# Engineering an antibody Fv against a Sphingobacteriaceae protein

The starting design was an antibody Fv modelled against a glycolipid-binding domain-containing protein from Sphingobacteriaceae.

Target sequence: MKQRNILWKGTGDYCTLENCMVTMGERVNTVSAIVLGVIDNVPFRVNYILHADAKWRTTSFEVSYQLHNNLHKVNYSIDPKGNWTNKGIQYPLYCECAAVDISVTPFTNTLAVKSLELKAGESKTITVLYIDVVEHQTSVQTQTYTRLNENTYRFETADKSFTADIIFDDEGLVVNYPQLFERVYCG

Starting design: VH: EVQLLESGGGLVQPGGSLRLSCAASGITSISSRTMYWVRQAPGKGLEWIGSIGGTPYGFTYYADSAKGRFTISRDNSKNTLYLQMNSLRAEDTAVYYCARRQYDYDSAYDLWGQGTLVTVSS VL: DIQMTQSPSSLSASVGDRVTITCQASESIDDDNLAWYQQKPGKAPKLLIYRADDLESGVPSRFSGSGSGTDFTLTISSLQPEDFATYYCQQLPSPTNPPYTFGGGTKVEIK

Predicted starting complex, target first:
């Protein structure tokens, strides 16, 4: 069992600090984090917990966040067949989602990198459930990752209106997300 | 105090192009929030044209009437939203408004510009 | 896509009257995704009601919203001279319906 504590600082429109703890086990990986911040003069706080299997496929998660005195929660369990459920209710719309993308953290980019296992030069497109905690919206989105070299992956949205070359460490954790996040601690 | 101001409207021939601008003033950045274009033909109702999402991705969505012809973009350094309109048709004649989505969980529009008139005619 | 049908398309009323405007969605929507706007001639729309029944800051309490599912109502309890305008409902994006949709509008005129 291996543990990492990572702190990320927002460097663009986000004025954030994240404390993320990753516990890597043989069968289960667990992620627990808090994000504190402000964007466009709107203060927010986010807690998330995420479980993944040995291949970094998400099996459950919960994102809890407070905006303007309202508390919100988004949580799902995902079975090995890719069925998404919450409190016994199935969500077939999400069946093609391979991962979750949480707007205020770079951690969920690690989910894609670890699960896709790209070779140098290889590209793959995945479908995610995108959770925009600032605007309190979710959507099903497609994203393309291209492995440029040993530590750099190009992330692109479906319409390529957003592109970033994200730098990861040897463990697949984000070091630099240009213009959005910078890692300030890992231990 | 936040204000939105559209510009770039005018008379254009069918098949022509125009670029509309929506400048935001005040302390609020347009890069952090979903921004919308809405048009209103003379004597008609409101029609949503498209939107561009906030940071980080800026997802764009377009009404069927605009797809393939109109492009929404944003210049964060100028705090300005754009609507590039190509292959204009007579039915595109309207007042064009930009609007900003309300903060976080309120998805209604809360700030509108004054509008800019586009007339497409020979 | 969801269609929003407003009725009536116009109405005439006197100062002090109670006015009711309805908006019907072609399929059930979350009431968090329903808003009402006021537009006066030559001006941009102004938000009145969001999340079906929440008053926007600065909107007089004579305005109220109600409804759920497919049927929504805007009520003006005692019409004032400044309330003569066109009113629009709007359905807002959701994970299953990303477009925005306005109703056709209801013009409120002085009798």
């Amino acid at each position: 069992m291996k543990q990492r504590n990572i702190l990320w600082k927002g460097t663009g429109d986000y004025c954030t600090l994240e404390n993320c703890m990753v516990t890597m086990g043989e069968r289960v990986n667990t992620v627990s984090a808090i994000v504190l911040g402000v964007i466009d003069n709107v203060p927010f706080r986010v807690n998330y917990i995420l479980h993944a299997d040995a291949k970094w496929r998400t099996t459950s998660f919960e994102v809890s966040y407070q905006l303007h005195n309202n508390l919100h929660k988004v949580n799902y369990s995902i079975d090995p067949k890719g069925n998404w459920t919450n409190k016994g209710i199935q969500y077939p719309l999400y069946c093609e989602c391979a991962a979750v993308d949480i707007s205020v953290t770079p951690f969920t980019n690690t989910l894609a990198v670890k699960s896709l296992e790209l070779k140098a030069g290889e590209s793959k497109t995945i479908t995610v459930l995108y959770i925009d905690v600032v605007e309190h919206q979710t959507s099903v989105q497609t994203q393309t990752y291209t492995r440029l070299n040993e530590n750099t992956y190009r992330f692109e949205t479906a319409d390529k209106s957003f592109t970033a070359d994200i730098i990861f460490d040897d463990e697949g954790l984000v070091v630099n997300y240009p213009q959005l996040f910078e890692r300030v601690y890992c231990g | 105090e936040v204000q939105l101001l559209e510009s770039g409207g005018g008379l254009v021939q069918p098949g022509g192009s125009l670029r509309l601008s929506c400048a935001a003033s005040g302390i609020t950045s347009i890069s952090s929030r979903t921004m919308y274009w809405v048009r209103q033909a003379p004597g008609k109702g409101l029609e949503w044209i498209g939107s561009i999402g906030g940071t980080p991705y800026g997802f764009t969505y377009y009404a069927d009437s605009a797809k393939g012809r109109f492009t929404i973009s944003r210049d964060n350094s100028k705090n300005t939203l754009y609507l590039q309109m190509n292959s204009l048709r007579a039915e595109d004649t309207a007042v064009y408004y930009c609007a900003r989505r309300q903060y976080d969980y309120d998805s209604a529009y809360d700030l509108w510009g004054q509008g800019t008139l586009v007339t497409v005619s020979s | 896509d969801i269609q929003m049908t407003q009725s009536p398309s116009s109405l005439s009323a006197s100062v002090g009257d109670r006015v009711t405007i309805t908006c019907q969605a072609s399929e059930s929507i979350d009431d968090d995704n329903l808003a009402w706007y006021q537009q006066k001639p030559g001006k941009a729309p102004k938000l009145l009601i969001y999340r079906a029944d929440d008053l926007e800051s600065g909107v007089p309490s004579r305005f109220s919203g109600s409804g759920s599912g497919t049927d929504f109502t805007l009520t003006i309890s005692s019409l004032q001279p400044e309330d003569f305008a066109t009113y629009y409902c709007q359905q807002l994006p959701s994970p299953t319906n990303p477009p925005y949709t306005f109703g056709g509008g209801t013009k409120v005129e002085i009798k």

Numbering is sequential along each chain; binder residues are labelled heavy or light, and all others belong to the target. The heavy chain made most of the contacts. In CDR-H2, heavy P56, Y57 and F59 lay on a largely nonpolar surface including target Y130, F155, F162 and L180. CDR-H1 met the acidic D13, D40 and E135, while CDR-H3 reached L67, H68 and their neighbours.

All structures and binding changes were computed predictions, not laboratory measurements. Each mutant was compared with its parent sequence, the best design up to that point.

## 1. Heavy T55V

The substitution was T to V at heavy position 55, where threonine rested against D13 and Y14. When it was applied, predicted contact with the target persisted about unchanged, and the parent sequence was kept. Valine touched the same residues, suggesting that the hydroxyl contributed little.

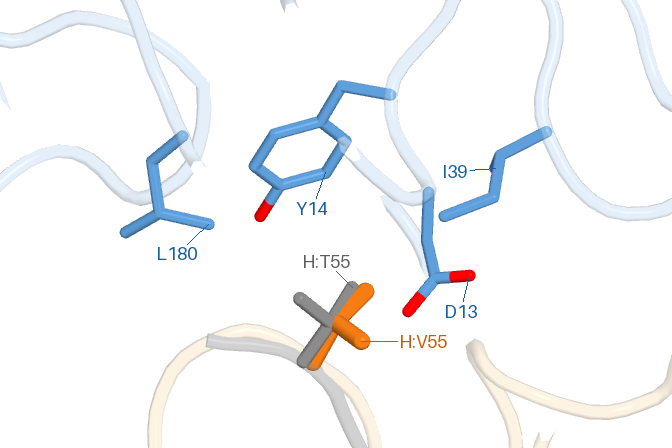
Heavy T55V near target D13, Y14, I39 and L180, with the old side chain gray, the new one orange and target residues blue. The close-ups each come from a single predicted structure, whose polar contacts are dashed; the description keeps to bonds found in a majority of the models.

## 2. Heavy Y105S and light P95F

This mutant combined Y to S at heavy position 105 with P to F at light position 95. The tyrosine had touched N70, H72 and H136, and the proline T138. What the pair did to predicted binding was leave it much as it was, so neither was retained. Serine made no lasting contact, while phenylalanine added H136, so a loss and a gain may have cancelled.

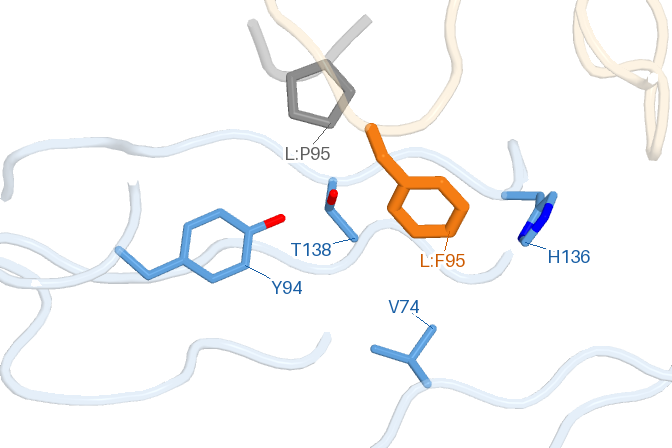
Light P95F near target V74, Y94, H136 and T138.

## 3. Heavy T34A

T to A at heavy position 34 replaced a residue that hydrogen-bonded to E135 through both backbone and side chain. With this substitution, the binder's modelled hold tightened, and the mutant became the parent sequence. Alanine kept the backbone bond and packed against E135, while heavy R33 moved its salt bridge from D40 to E135. The smaller side chain may have made room for that pairing.

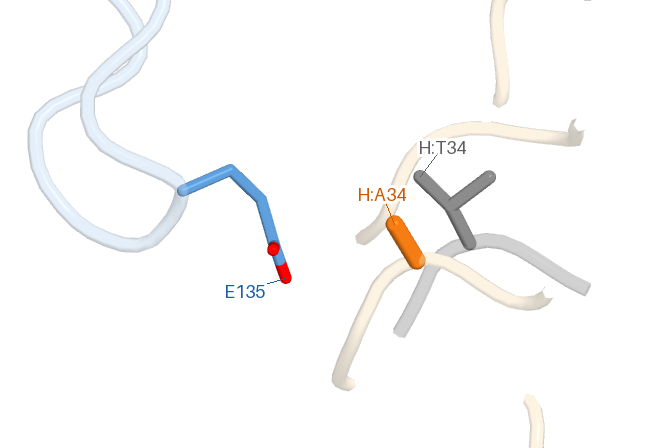
Heavy T34A beside target E135.

## 4. Heavy R101Q and light Y100F

R to Q at heavy position 101 accompanied Y to F at light position 100. The arginine had hydrogen-bonded to the E135 backbone, and the tyrosine to Q137. When both were applied, predicted contact weakened sharply, and the mutant was discarded. The new residues only grazed those partners. The lost hydrogen bonds probably mattered, though their effects could not be separated.

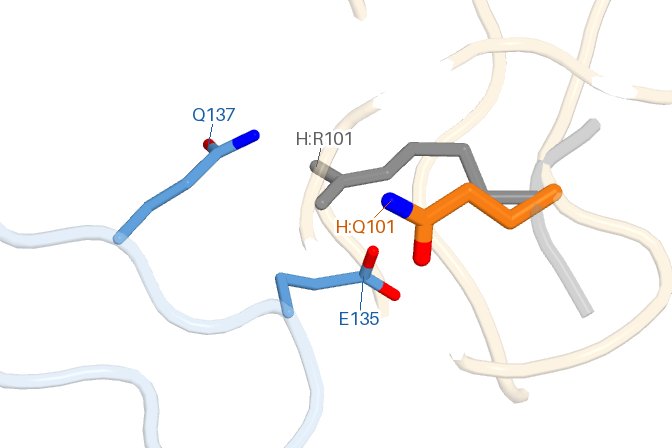
Heavy R101Q near target E135 and Q137.

## 5. Heavy Y57L

Y to L at heavy position 57 removed a tyrosine that hydrogen-bonded to D101 and lay against Y130, F155, T157 and F162. What this did to predicted binding was weaken it greatly, so tyrosine stayed. Leucine lost D101 and T157, and heavy T55 lost its packing too. The site apparently needed tyrosine's reach, ring or hydroxyl.

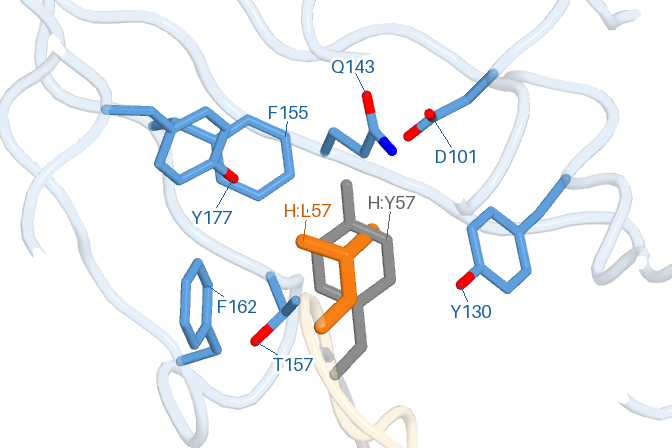
Heavy Y57L among target D101, Y130, F155, T157 and F162.

## 6. Heavy T55G and D106Y

T to G at heavy position 55 was paired with D to Y at heavy position 106. The threonine had touched D13 and Y14, and the aspartate had hydrogen-bonded to H72. With both substitutions, the computed hold was essentially unchanged, and the parent sequence stood. Glycine only brushed Y14, the new tyrosine leaned on H72, and heavy Y57 switched its hydrogen bond from D101 to Y177, apparently an even trade overall.

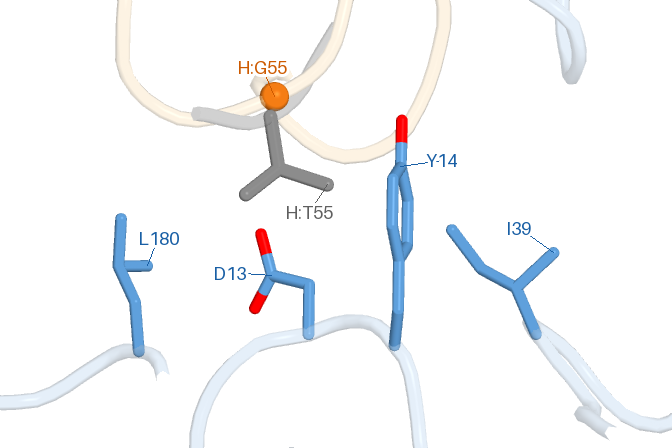
Heavy T55G near target D13, Y14, I39 and L180.

## 7. Heavy P56F and light R51G

This mutant carried P to F at heavy position 56 and R to G at light position 51. The proline had nestled against Y14, F162 and L180, and the arginine had hydrogen-bonded to N70. When both were applied, modelled contact weakened severely, and they were dropped. Phenylalanine kept only L180, glycine had no stable partner, and CDR-H1 lost packing. Crowding by the ring, loss of the arginine, or both could have been responsible.

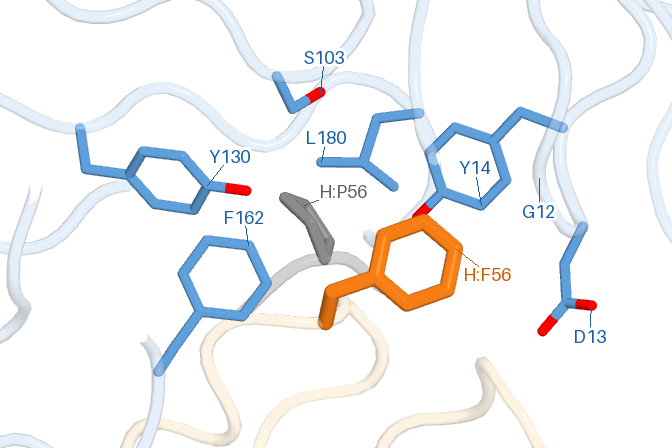
Heavy P56F near target Y14, Y130, F162 and L180.

## 8. Light T96D

T to D at light position 96 altered a residue that only skimmed T138. What it did to predicted binding was leave it about the same, and it was not kept. Aspartate scarcely reached Y94 and T138, probably too peripheral for its charge to matter.

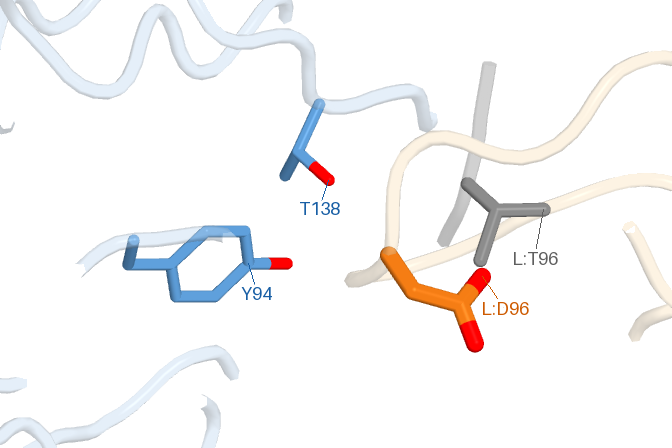
Light T96D near target Y94 and T138.

## 9. Heavy P56S

P to S at heavy position 56 replaced the ring lying against Y14, F162 and L180. With serine, the predicted hold loosened greatly, so proline remained. No reliable bound arrangement emerged, so contacts could not explain the result.

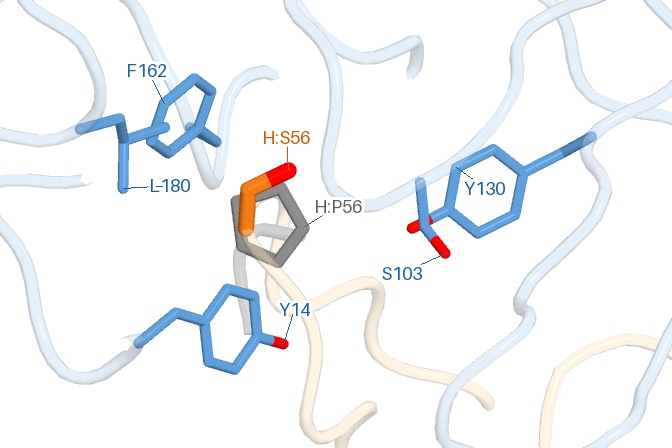
Heavy P56S near target Y14, Y130, F162 and L180.

## 10. Heavy T55G and F59Y

T to G at heavy position 55 was now combined with F to Y at heavy position 59. The threonine had touched D13 and Y14, and the phenylalanine Y130, Q141 and T157. When both were applied, predicted contact strengthened, giving a new parent sequence.

Tyrosine preserved the ring's packing and added a hydrogen bond to Q143, while glycine kept a backbone bond to Y14. Heavy Y57 again exchanged D101 for Y177, and heavy R101 gained a salt bridge to E135. The added hydroxyl plausibly helped, but neither substitution was tested alone.

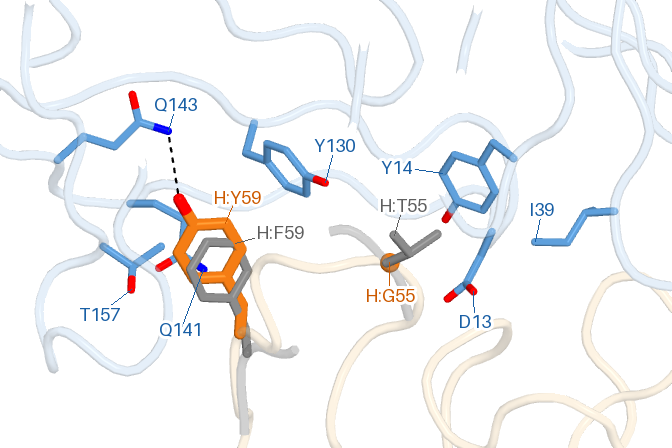
Heavy F59Y and T55G with target D13, Y14, Y130, Q141, Q143 and T157.

## 11. Heavy P56T

P to T at heavy position 56 changed a residue that now rested on F162 and L180. What this did to computed binding was weaken it markedly, and it was rejected. Threonine gained a backbone hydrogen bond to D13 but lost L180, and the salt bridge from heavy R100 to target D40 disappeared. A branched, polar side chain seemed ill suited to this hydrophobic patch.

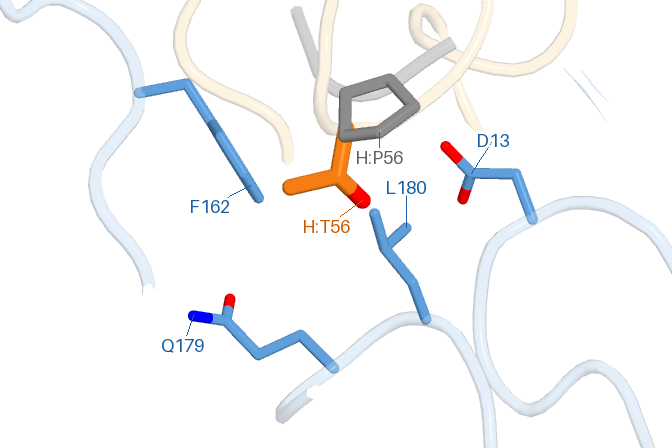
Heavy P56T near target D13, F162, Q179 and L180.

## 12. Heavy P56A

P to A at heavy position 56 replaced the same proline against F162 and L180. With alanine, the modelled hold was about unchanged, and the parent sequence stayed. Both contacts survived, suggesting that small size and nonpolar character mattered more than proline's rigidity.

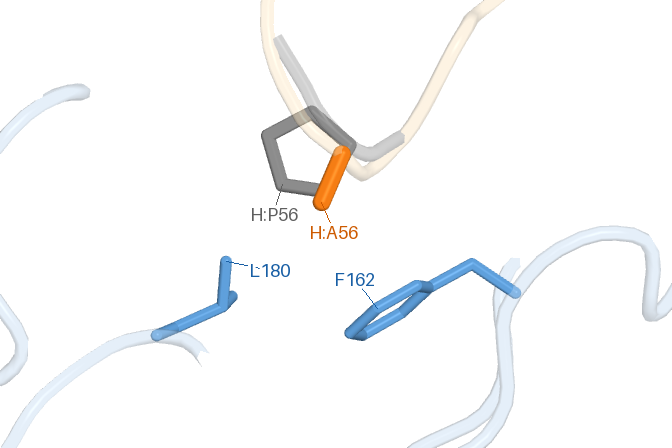
Heavy P56A beside target F162 and L180.

## 13. Heavy Y103I

Y to I at heavy position 103 exchanged a ring that packed only against V42. When it was applied, predicted contact strengthened, and the mutant became the parent sequence. Isoleucine touched D40 and V42, and its backbone hydrogen-bonded to H68. Heavy Y105 gained contacts with Q66 and V133, although some contacts elsewhere were lost. The more compact side chain may have let CDR-H3 settle closer.

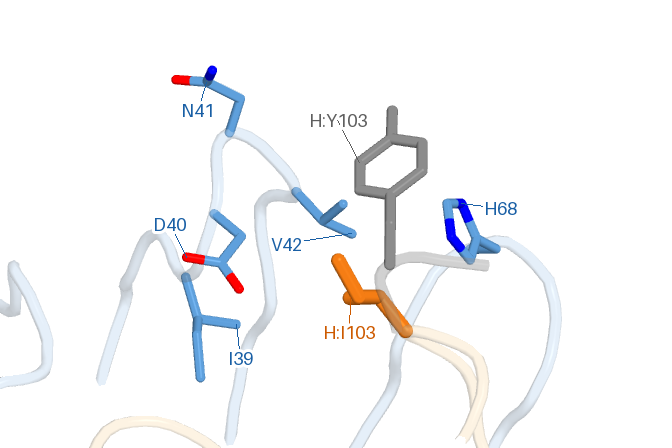
Heavy Y103I near target D40, V42 and H68.

## 14. Heavy P56S

P to S at heavy position 56 was tried in this newer parent sequence, where proline still met F162 and L180. What serine did to predicted binding was weaken it, so it was not adopted. It hydrogen-bonded to D13 but lost L180, and heavy S31 lost its own bond to D13. Polar contacts again seemed a poor replacement for nonpolar packing.

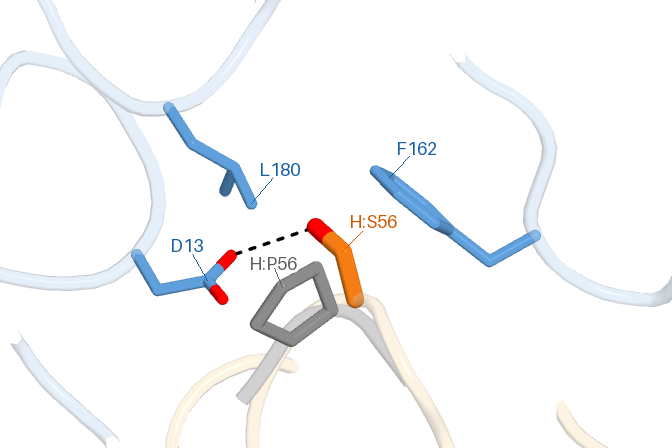
Heavy P56S near target D13, F162 and L180.

## The final design and what the target wants

The best design carried heavy T34A, T55G, F59Y and Y103I. It was predicted to bind far better than the starting design, with a confidently modelled interface.

Final design: VH: EVQLLESGGGLVQPGGSLRLSCAASGITSISSRAMYWVRQAPGKGLEWIGSIGGGPYGYTYYADSAKGRFTISRDNSKNTLYLQMNSLRAEDTAVYYCARRQIDYDSAYDLWGQGTLVTVSS VL: DIQMTQSPSSLSASVGDRVTITCQASESIDDDNLAWYQQKPGKAPKLLIYRADDLESGVPSRFSGSGSGTDFTLTISSLQPEDFATYYCQQLPSPTNPPYTFGGGTKVEIK

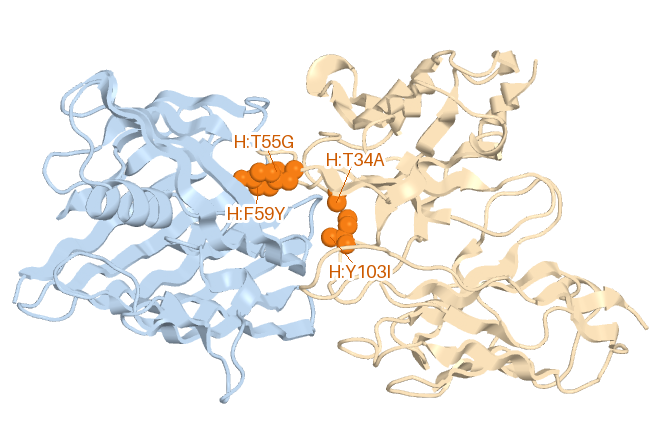
The whole final complex, with the target pale blue, the binder pale orange and side chains that differ from the start as orange spheres.

The predictions favored a binder anchored by CDR-H2: a small nonpolar residue, proline or alanine, at heavy 56 against F162 and L180, and tyrosine at heavy 57 against Y130, F155 and F162. Tyrosine at heavy 59, reaching Q143, was favored together with glycine at heavy 55. Around this core, they preferred alanine at heavy 34 beside E135 and isoleucine at heavy 103 against V42.

They disfavored serine or threonine at heavy 56, leucine at heavy 57, and a bulky ring at heavy 56 combined with loss of light R51. They also argued against removing heavy R101 and light Y100 together, the hydrogen-bonding partners of target E135 and Q137.